The target, a metal-dependent phosphohydrolase from Tistrella: MSVLYQSSSDLPDLVAGLYERRAHDLYLGEPVTVYEHAVQSAMIAEADGAAPTMIAAALLHDVGQLIRGAAEDAHRLADDEEHARVGGDFLASYFLPEVAEAVRLHVQAKRYLAALDAGYAATLPPAARVALSAGGGAMSQEEATVFRIRRHADTALRLRRYCDRAKQRNLVLPRFRSFAHHVLAAARRD

The starting design, a 63-residue minibinder: SMKEDLEDLEAQFEKAQEKGKDNMTEKDKKALKKIYKKQVDKVSKKHGIDLSKLLKQFRDFLD

Co-folded model of the target and the binder:
């Protein structure tokens, strides 16, 4: 994608295009597509009264799965941490740091919540519990301490809560592009 | 950008200070020293700047 395409006015079209073209595979172990999961996450954040940066992070948190190409479906399923890192790195070129960092940390936020609340893992659907275990399980005390000092750890934890809820089957959803104003408001001003 | 990377390092230092070293185990302190050094070294290499003074300050805080 070219730098010229990356002005703030073009940004909603750029991200909507990625999701409209590439986000229709089922989300791992869930009854929703990646597209549906993204829109549901953003809806939940918006209903919670969250700021545009939080709504944009919720909308775009799986973007890393979309920018690696068609042959990586098995890798996507096996490596949630890499998808979070790739997504956050992509977003950092276009969005305020809070958006990018929340996305980078949101998979680790699940491990943090499992360490903080012994009942958290039991509330997850079976596929999500398998993903948690495959990703390293509940954080150790040391890992949790390191996570908590990250500048945007609290935003990542809020994002995690929205992600966990964004898995309802057969919900009538707004279009991805209906969130364009939040995407613009969360963009870098450079 | 270099400004954002430095602000991140400073924010992490501040959060560690807010937690307070008396509220950390020796394992916590060791883990924090290790990861902070890794992040400082990454930023230092990326931007070609010397951050050894910042790293020393962080280590001294936890000692």
């Amino acid at each position: 994608m070219s730098v010229l395409y990356q002005s703030s006015s073009d940004l909603p079209d750029l991200v909507a295009g990625l999701y409209e073209r590439r986000a229709h595979d089922l989300y791992l172990g869930e009854p929703v597509t990646v597209y549906e999961h993204a829109v549901q996450s953003a809806m939940i954040a918006e209903a919670d009264g969250a700021a545009p940066t939080m709504i944009a992070a919720a909308l775009l948190h799986d973007v890393g799965q979309l920018i690696r190409g068609a042959a990586e479906d098995a890798h996507r399923l096996a490596d949630d941490e890499e998808h979070a890192r790739v997504g956050g790195d992509f977003l950092a070129s276009y969005f305020l740091p809070e958006v990018a960092e929340a996305v980078r940390l949101h998979v680790q936020a699940k491990r943090y919540l499992a360490a903080l609340d012994a009942g958290y893992a039991a509330t997850l659907p079976p596929a999500a519990r398998v993903a948690l275990s495959a990703g390293g399980g509940a954080m150790s005390q040391e890992e949790a301490t390191v996570f908590r000092i990250r500048r945007h750890a609290d935003t990542a934890l809020r994002l995690r809560r929205y992600c966990d809820r964004a898995k309802q089957r057969n919900l009538v959803l707004p279009r991805f592009r209906s969130f364009a104003h939040h995407v613009l408001a969360a963009a870098r001003r450079d | 950008s270099m400004k954002e990377d430095l602000e991140d390092l400073e924010a992490q230092f501040e959060k560690a200070q807010e937690k307070g070293k008396d509220n950390m185990t020796e394992k916590d302190k060791k883990a924090l020293k290790k990861i902070y050094k890794k992040q400082v070294d990454k930023v230092s290499k990326k931007h070609g700047i010397d951050l050894s003074k910042l790293l020393k300050q962080f280590r001294d805080f936890l000692d």

The site centres on a target helix carrying Q141, E142, T145, V146 and I149, and the following loop with R150 and R151; the target's P97 and R188 also take part. The binder faces it with its first two helices. All structures and binding outcomes here come from computation, and none has been measured. Each trial makes one change to the working design, the best so far, which is initially the starting design.

## Trial 1: position 15

Is K15→M an upgrade? No, it is a predicted downgrade. On the binder's first helix, K15 lies against target I149, R150 and R151 and hydrogen-bonds to the backbone of both arginines. The methionine variant has no reliable modelled placement. Methionine is similarly long but lacks lysine's amino group, so the lost hydrogen bonds are a likely cause. K15 stays.

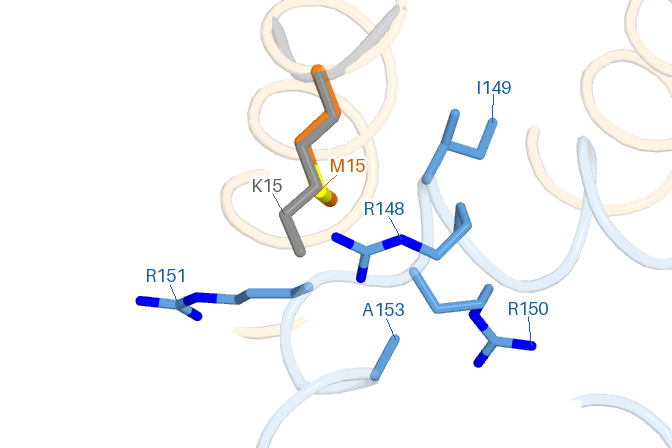
K15→M laid onto the earlier pose, with the old side chain gray, the new one orange and target residues, including I149, R150 and R151, blue. Only one of the repeated predictions is pictured each time, with dashes for its possible hydrogen bonds; the text counts only contacts that most of the models share.

## Trial 2: position 32

True or false: L32→W weakens binding to the target. True, binding is predicted to weaken. L32, on the binder's second helix, nestles against target T145, V146 and I149. With tryptophan, the model cannot dock the binder with confidence. The double ring may be too bulky for this small, largely nonpolar patch, and leucine is kept.

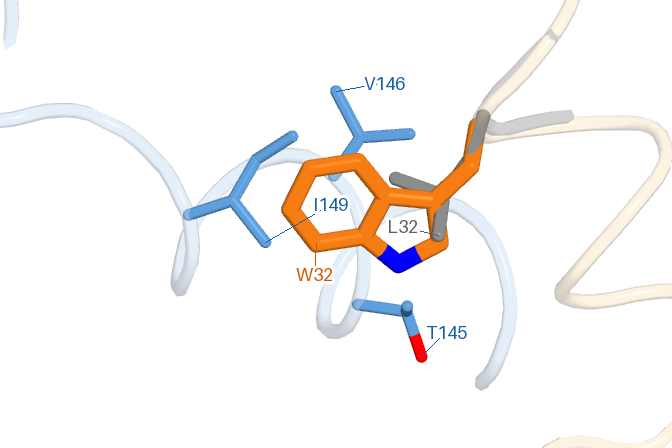
L32→W laid onto the earlier pose, beside target T145, V146 and I149.

## Trial 3: position 38

If the binder carried K38→E, would its binding get stronger? No, it would be expected to weaken. K38, on the binder's second helix, has no consistent target partner, yet reversing its charge leaves the binder's placement uncertain. The contacts do not explain this result. K38 remains.

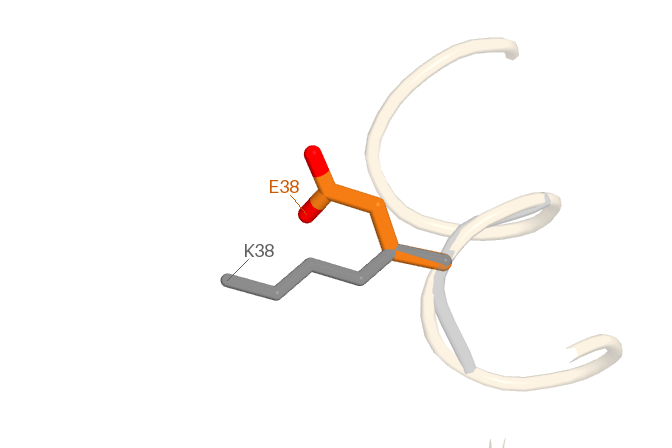
K38→E laid onto the earlier pose, with no target residue close enough to draw.

## Trial 4: position 32

Does L32→A compromise binding relative to the working design? Yes, according to the prediction. Leucine reaches target T145, V146 and I149, whereas the alanine variant finds no convincing fit. A lone methyl group is probably too short to cover that surface. The change is dropped.

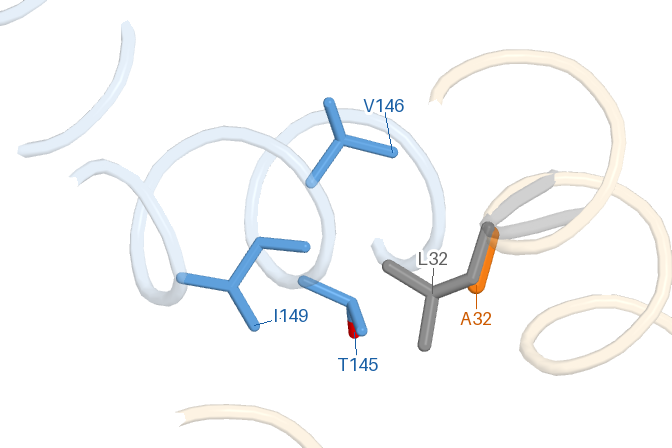
L32→A laid onto the earlier pose, facing target T145, V146 and I149.

## Trial 5: position 35

Does I35→F weaken or strengthen the association with the target? It strengthens it greatly in the model. Isoleucine, on the binder's second helix, touches only target V146. Phenylalanine keeps that contact and extends to I149 and R150, although binder K15 no longer rests against R150. The flat ring probably buries more nonpolar surface, which can include the carbon stem of an arginine. F35 joins the working design.

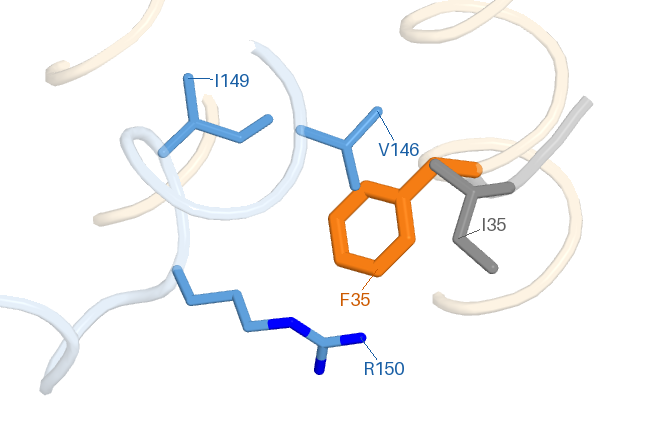
I35→F with target V146, I149 and R150.

## Trial 6: position 35

Can you tell whether F35→V improves or worsens binding? It sharply worsens predicted binding. Without the ring spanning target V146, I149 and R150, the binder has no dependable placement. Valine is even shorter than the earlier isoleucine, which suggests that a hydrophobic side chain here also needs reach. F35 stays.

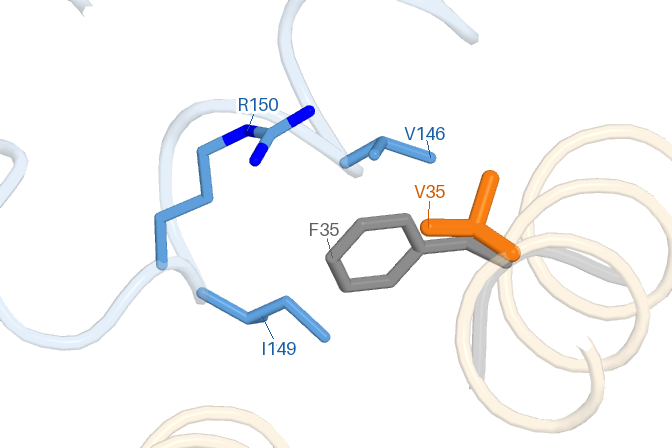
F35→V laid onto the earlier pose, near target V146, I149 and R150.

## Trial 7: position 32

Is L32→Q an upgrade? No, it is a large computed downgrade. The binder sits differently: where leucine meets target T145, V146 and I149, glutamine instead touches target L171 and V172 and hydrogen-bonds to the V172 backbone. A polar amide probably suits the original patch poorly, and a new hydrogen bond elsewhere need not mean a better interface. Leucine is retained.

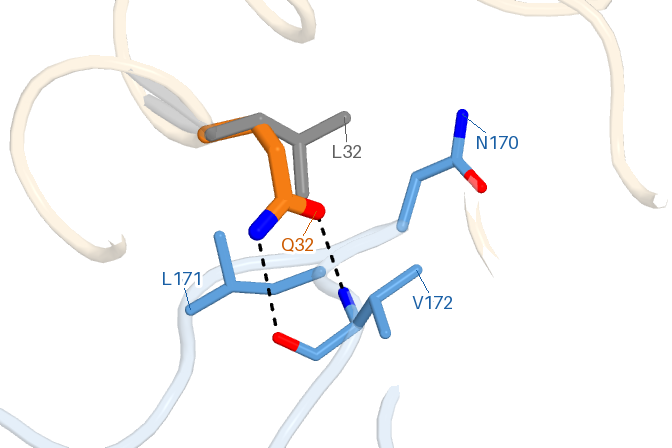
L32→Q with the old binder laid onto the new pose, near target N170, L171 and V172.

## Trial 8: position 12

True or false: Q12→W makes the design a weaker binder. True, it is predicted to be much weaker. Q12, on the binder's first helix, leans on target I149 and R150, while the tryptophan variant cannot be placed reliably. A large, rigid ring may not fit where a flexible chain does. The change is set aside.

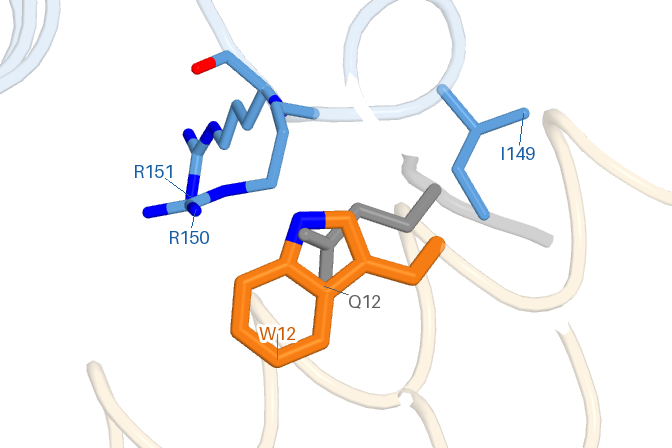
Q12→W with target I149, R150 and R151.

## Trial 9: position 4

If the binder carried E4→A, would it hold the target more tightly? No, its modelled hold would weaken. Early in the binder's first helix, E4 touches target P97 and forms a salt bridge with R188, though it also lies near the negative D190. Alanine keeps no lasting contact, and binder Q12 loses touch with target R150. The glutamate's attractions seem to outweigh any repulsion, and it stays.

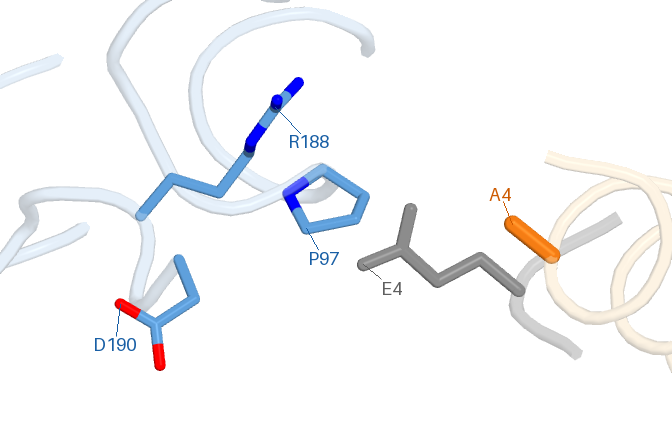
E4→A with target P97, R188 and D190.

## Trial 10: position 28

Does D28→E compromise binding relative to the working design? No, it is a predicted improvement. On the binder's second helix, D28 hydrogen-bonds to target Q141 and T145, rests on T145 and sits close to the like-charged E142. Glutamate keeps both bonds and fits against all three residues. Its extra methylene may add contact while letting the negative charges separate. E28 is carried forward alongside F35.

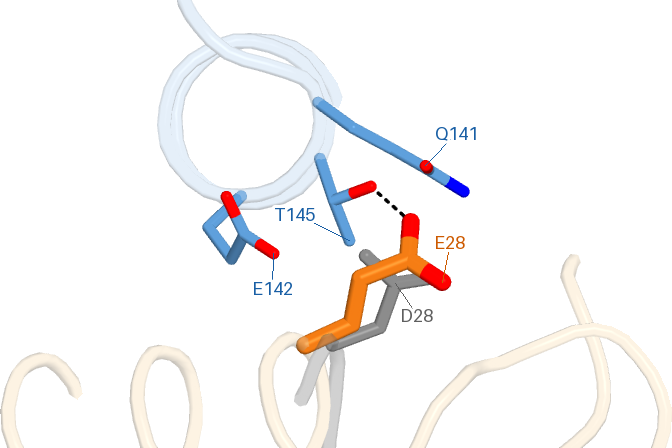
D28→E with target Q141, E142 and T145.

## Trial 11: position 8

Does the D8→L variant weaken or strengthen the association? It weakens it severely in the prediction. D8, on the binder's first helix, forms a salt bridge with target R151, and with leucine no trustworthy bound arrangement emerges. A hydrocarbon side chain cannot pair with arginine's positive charge, which probably accounts for the loss. D8 is kept.

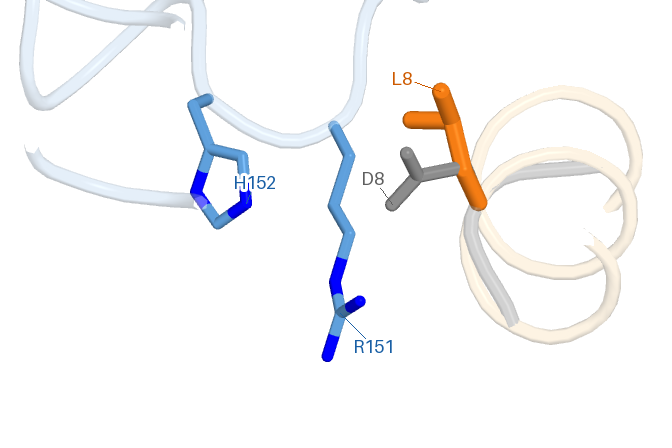
D8→L laid onto the earlier pose, beside target R151 and H152.

## Trial 12: position 15

Can you tell whether K15→L improves or worsens binding? It makes computed binding far worse. Leucine still touches target I149, but gives up lysine's contact with R151 and its hydrogen bonds to the R150 and R151 backbone. As with methionine, nonpolar bulk appears to be no substitute for an amino group that can reach backbone carbonyls. K15 remains.

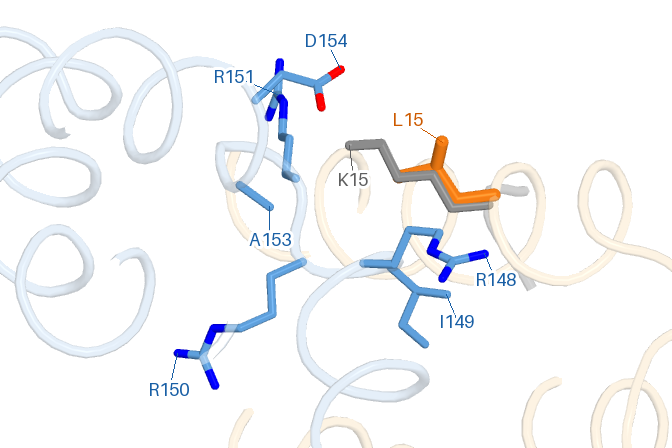
K15→L with target residues including I149, R150 and R151.

## Trial 13: position 32

Is L32→A an upgrade now that the binder carries F35 and E28? No, it is a steep predicted downgrade. Removing the leucine that covers target T145, V146 and I149 again leaves the docking uncertain. Binder F35 and E28 touch those same residues between them, but apparently cannot make up for the gap. L32 stays.

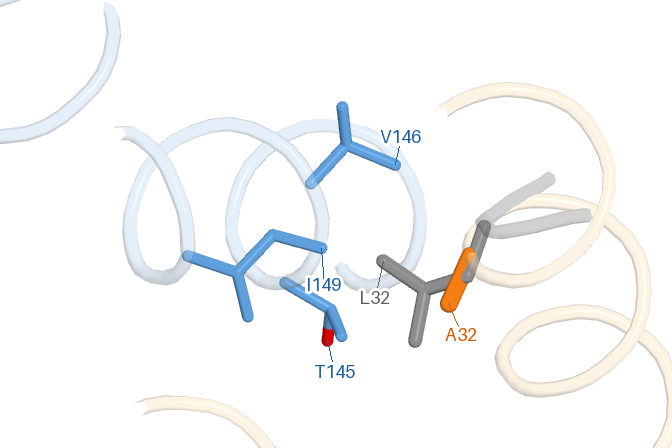
L32→A with target T145, V146 and I149.

## Trial 14: position 28

True or false: E28→G weakens binding. True, and by a wide margin in the model. Glycine only grazes target E142 and T145, and glutamate's hydrogen bonds to Q141 and T145 disappear. Binder K15 also loses its bond to the target's R151 backbone. Beyond the missing contacts, glycine's flexibility may loosen the helix. E28 is retained.

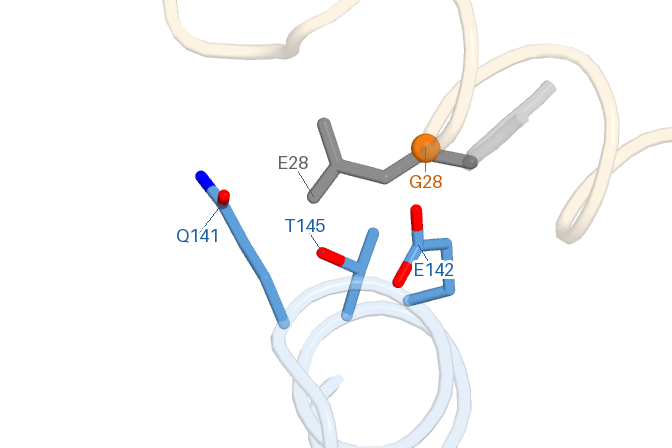
E28→G with target Q141, E142 and T145.

## Trial 15: position 8

If the binder carried D8→Q, would its binding get stronger? No, it would be expected to weaken greatly. The salt bridge to target R151 gives way to glancing contact with target E101 and R151. Glutamine is polar but neutral, so polarity alone seems unable to replace the negative charge. Aspartate stays.

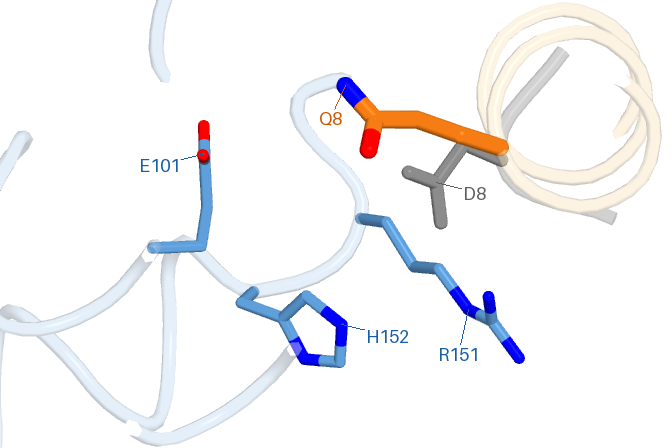
D8→Q with target E101, R151 and H152.

## Trial 16: position 12

Does Q12→M compromise binding relative to the working design? No, predicted binding improves. At this stage glutamine touches only target I149, and so does methionine, so no new partner explains the gain. A nonpolar chain plausibly suits isoleucine better than an amide does, and unlike tryptophan, methionine is slim and flexible. M12 enters the working design.

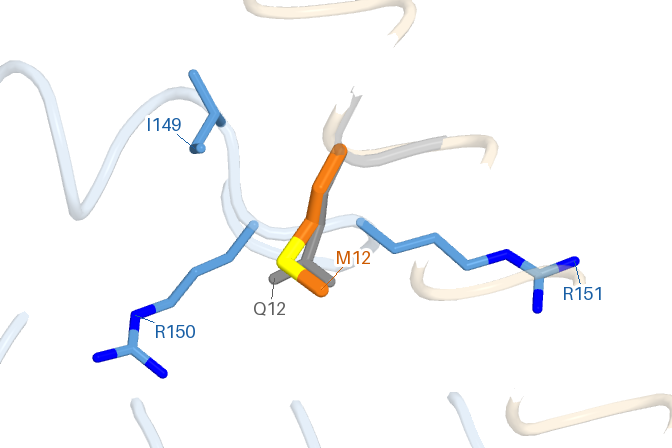
Q12→M with target I149, R150 and R151.

## Trial 17: position 8

Does D8→G weaken or strengthen the association? It weakens the modelled association. Aspartate both lies against target R151 and pairs with its charge, while glycine hardly reaches it. The drop is smaller than with leucine or glutamine, though those are tried on an earlier working design. All three point to the value of the salt bridge, and D8 is kept.

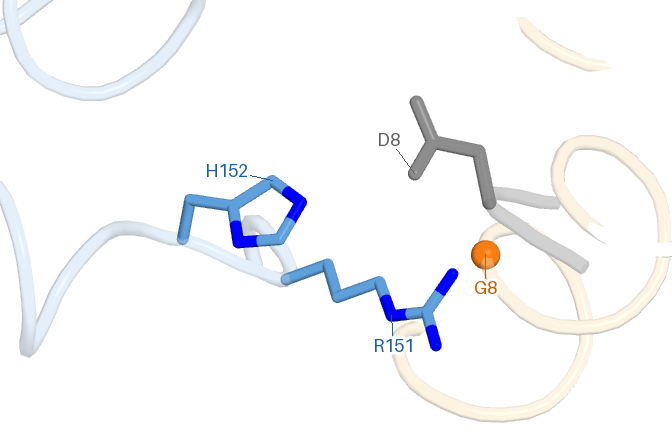
D8→G with target R151 and H152.

The best design overall carries Q12→M + D28→E + I35→F and is predicted to bind far better than the starting design.

Its sequence: SMKEDLEDLEAMFEKAQEKGKDNMTEKEKKALKKFYKKQVDKVSKKHGIDLSKLLKQFRDFLD

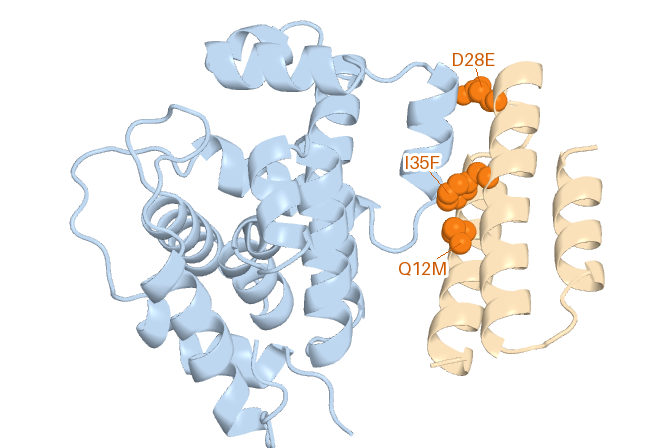
The whole final complex, with the target pale blue, the binder pale orange and the changed side chains M12, E28 and F35 as orange spheres.

What does this target want from a binder? Over its T145, V146 and I149 patch, the predictions favor nonpolar side chains of particular sizes: leucine at binder position 32, phenylalanine reaching on to target R150 at 35, and a flexible methionine beside target I149 at 12.

Around that patch, they favor charged side chains with specific partners. Binder D8 pairs with target R151, as does the unvaried E7, and binder E4 pairs with target R188. Lysine at 15 donates hydrogen bonds to the target loop's backbone, while glutamate at 28 accepts them from target Q141 and T145.

The predictions argue against tryptophan at binder position 12 or 32, shrinking 32 or 35, a polar amide at 32, and uncharged replacements at 4, 8, 15 or 28. They also disfavor glutamate at 38, even though the lysine there has no regular contact with the target.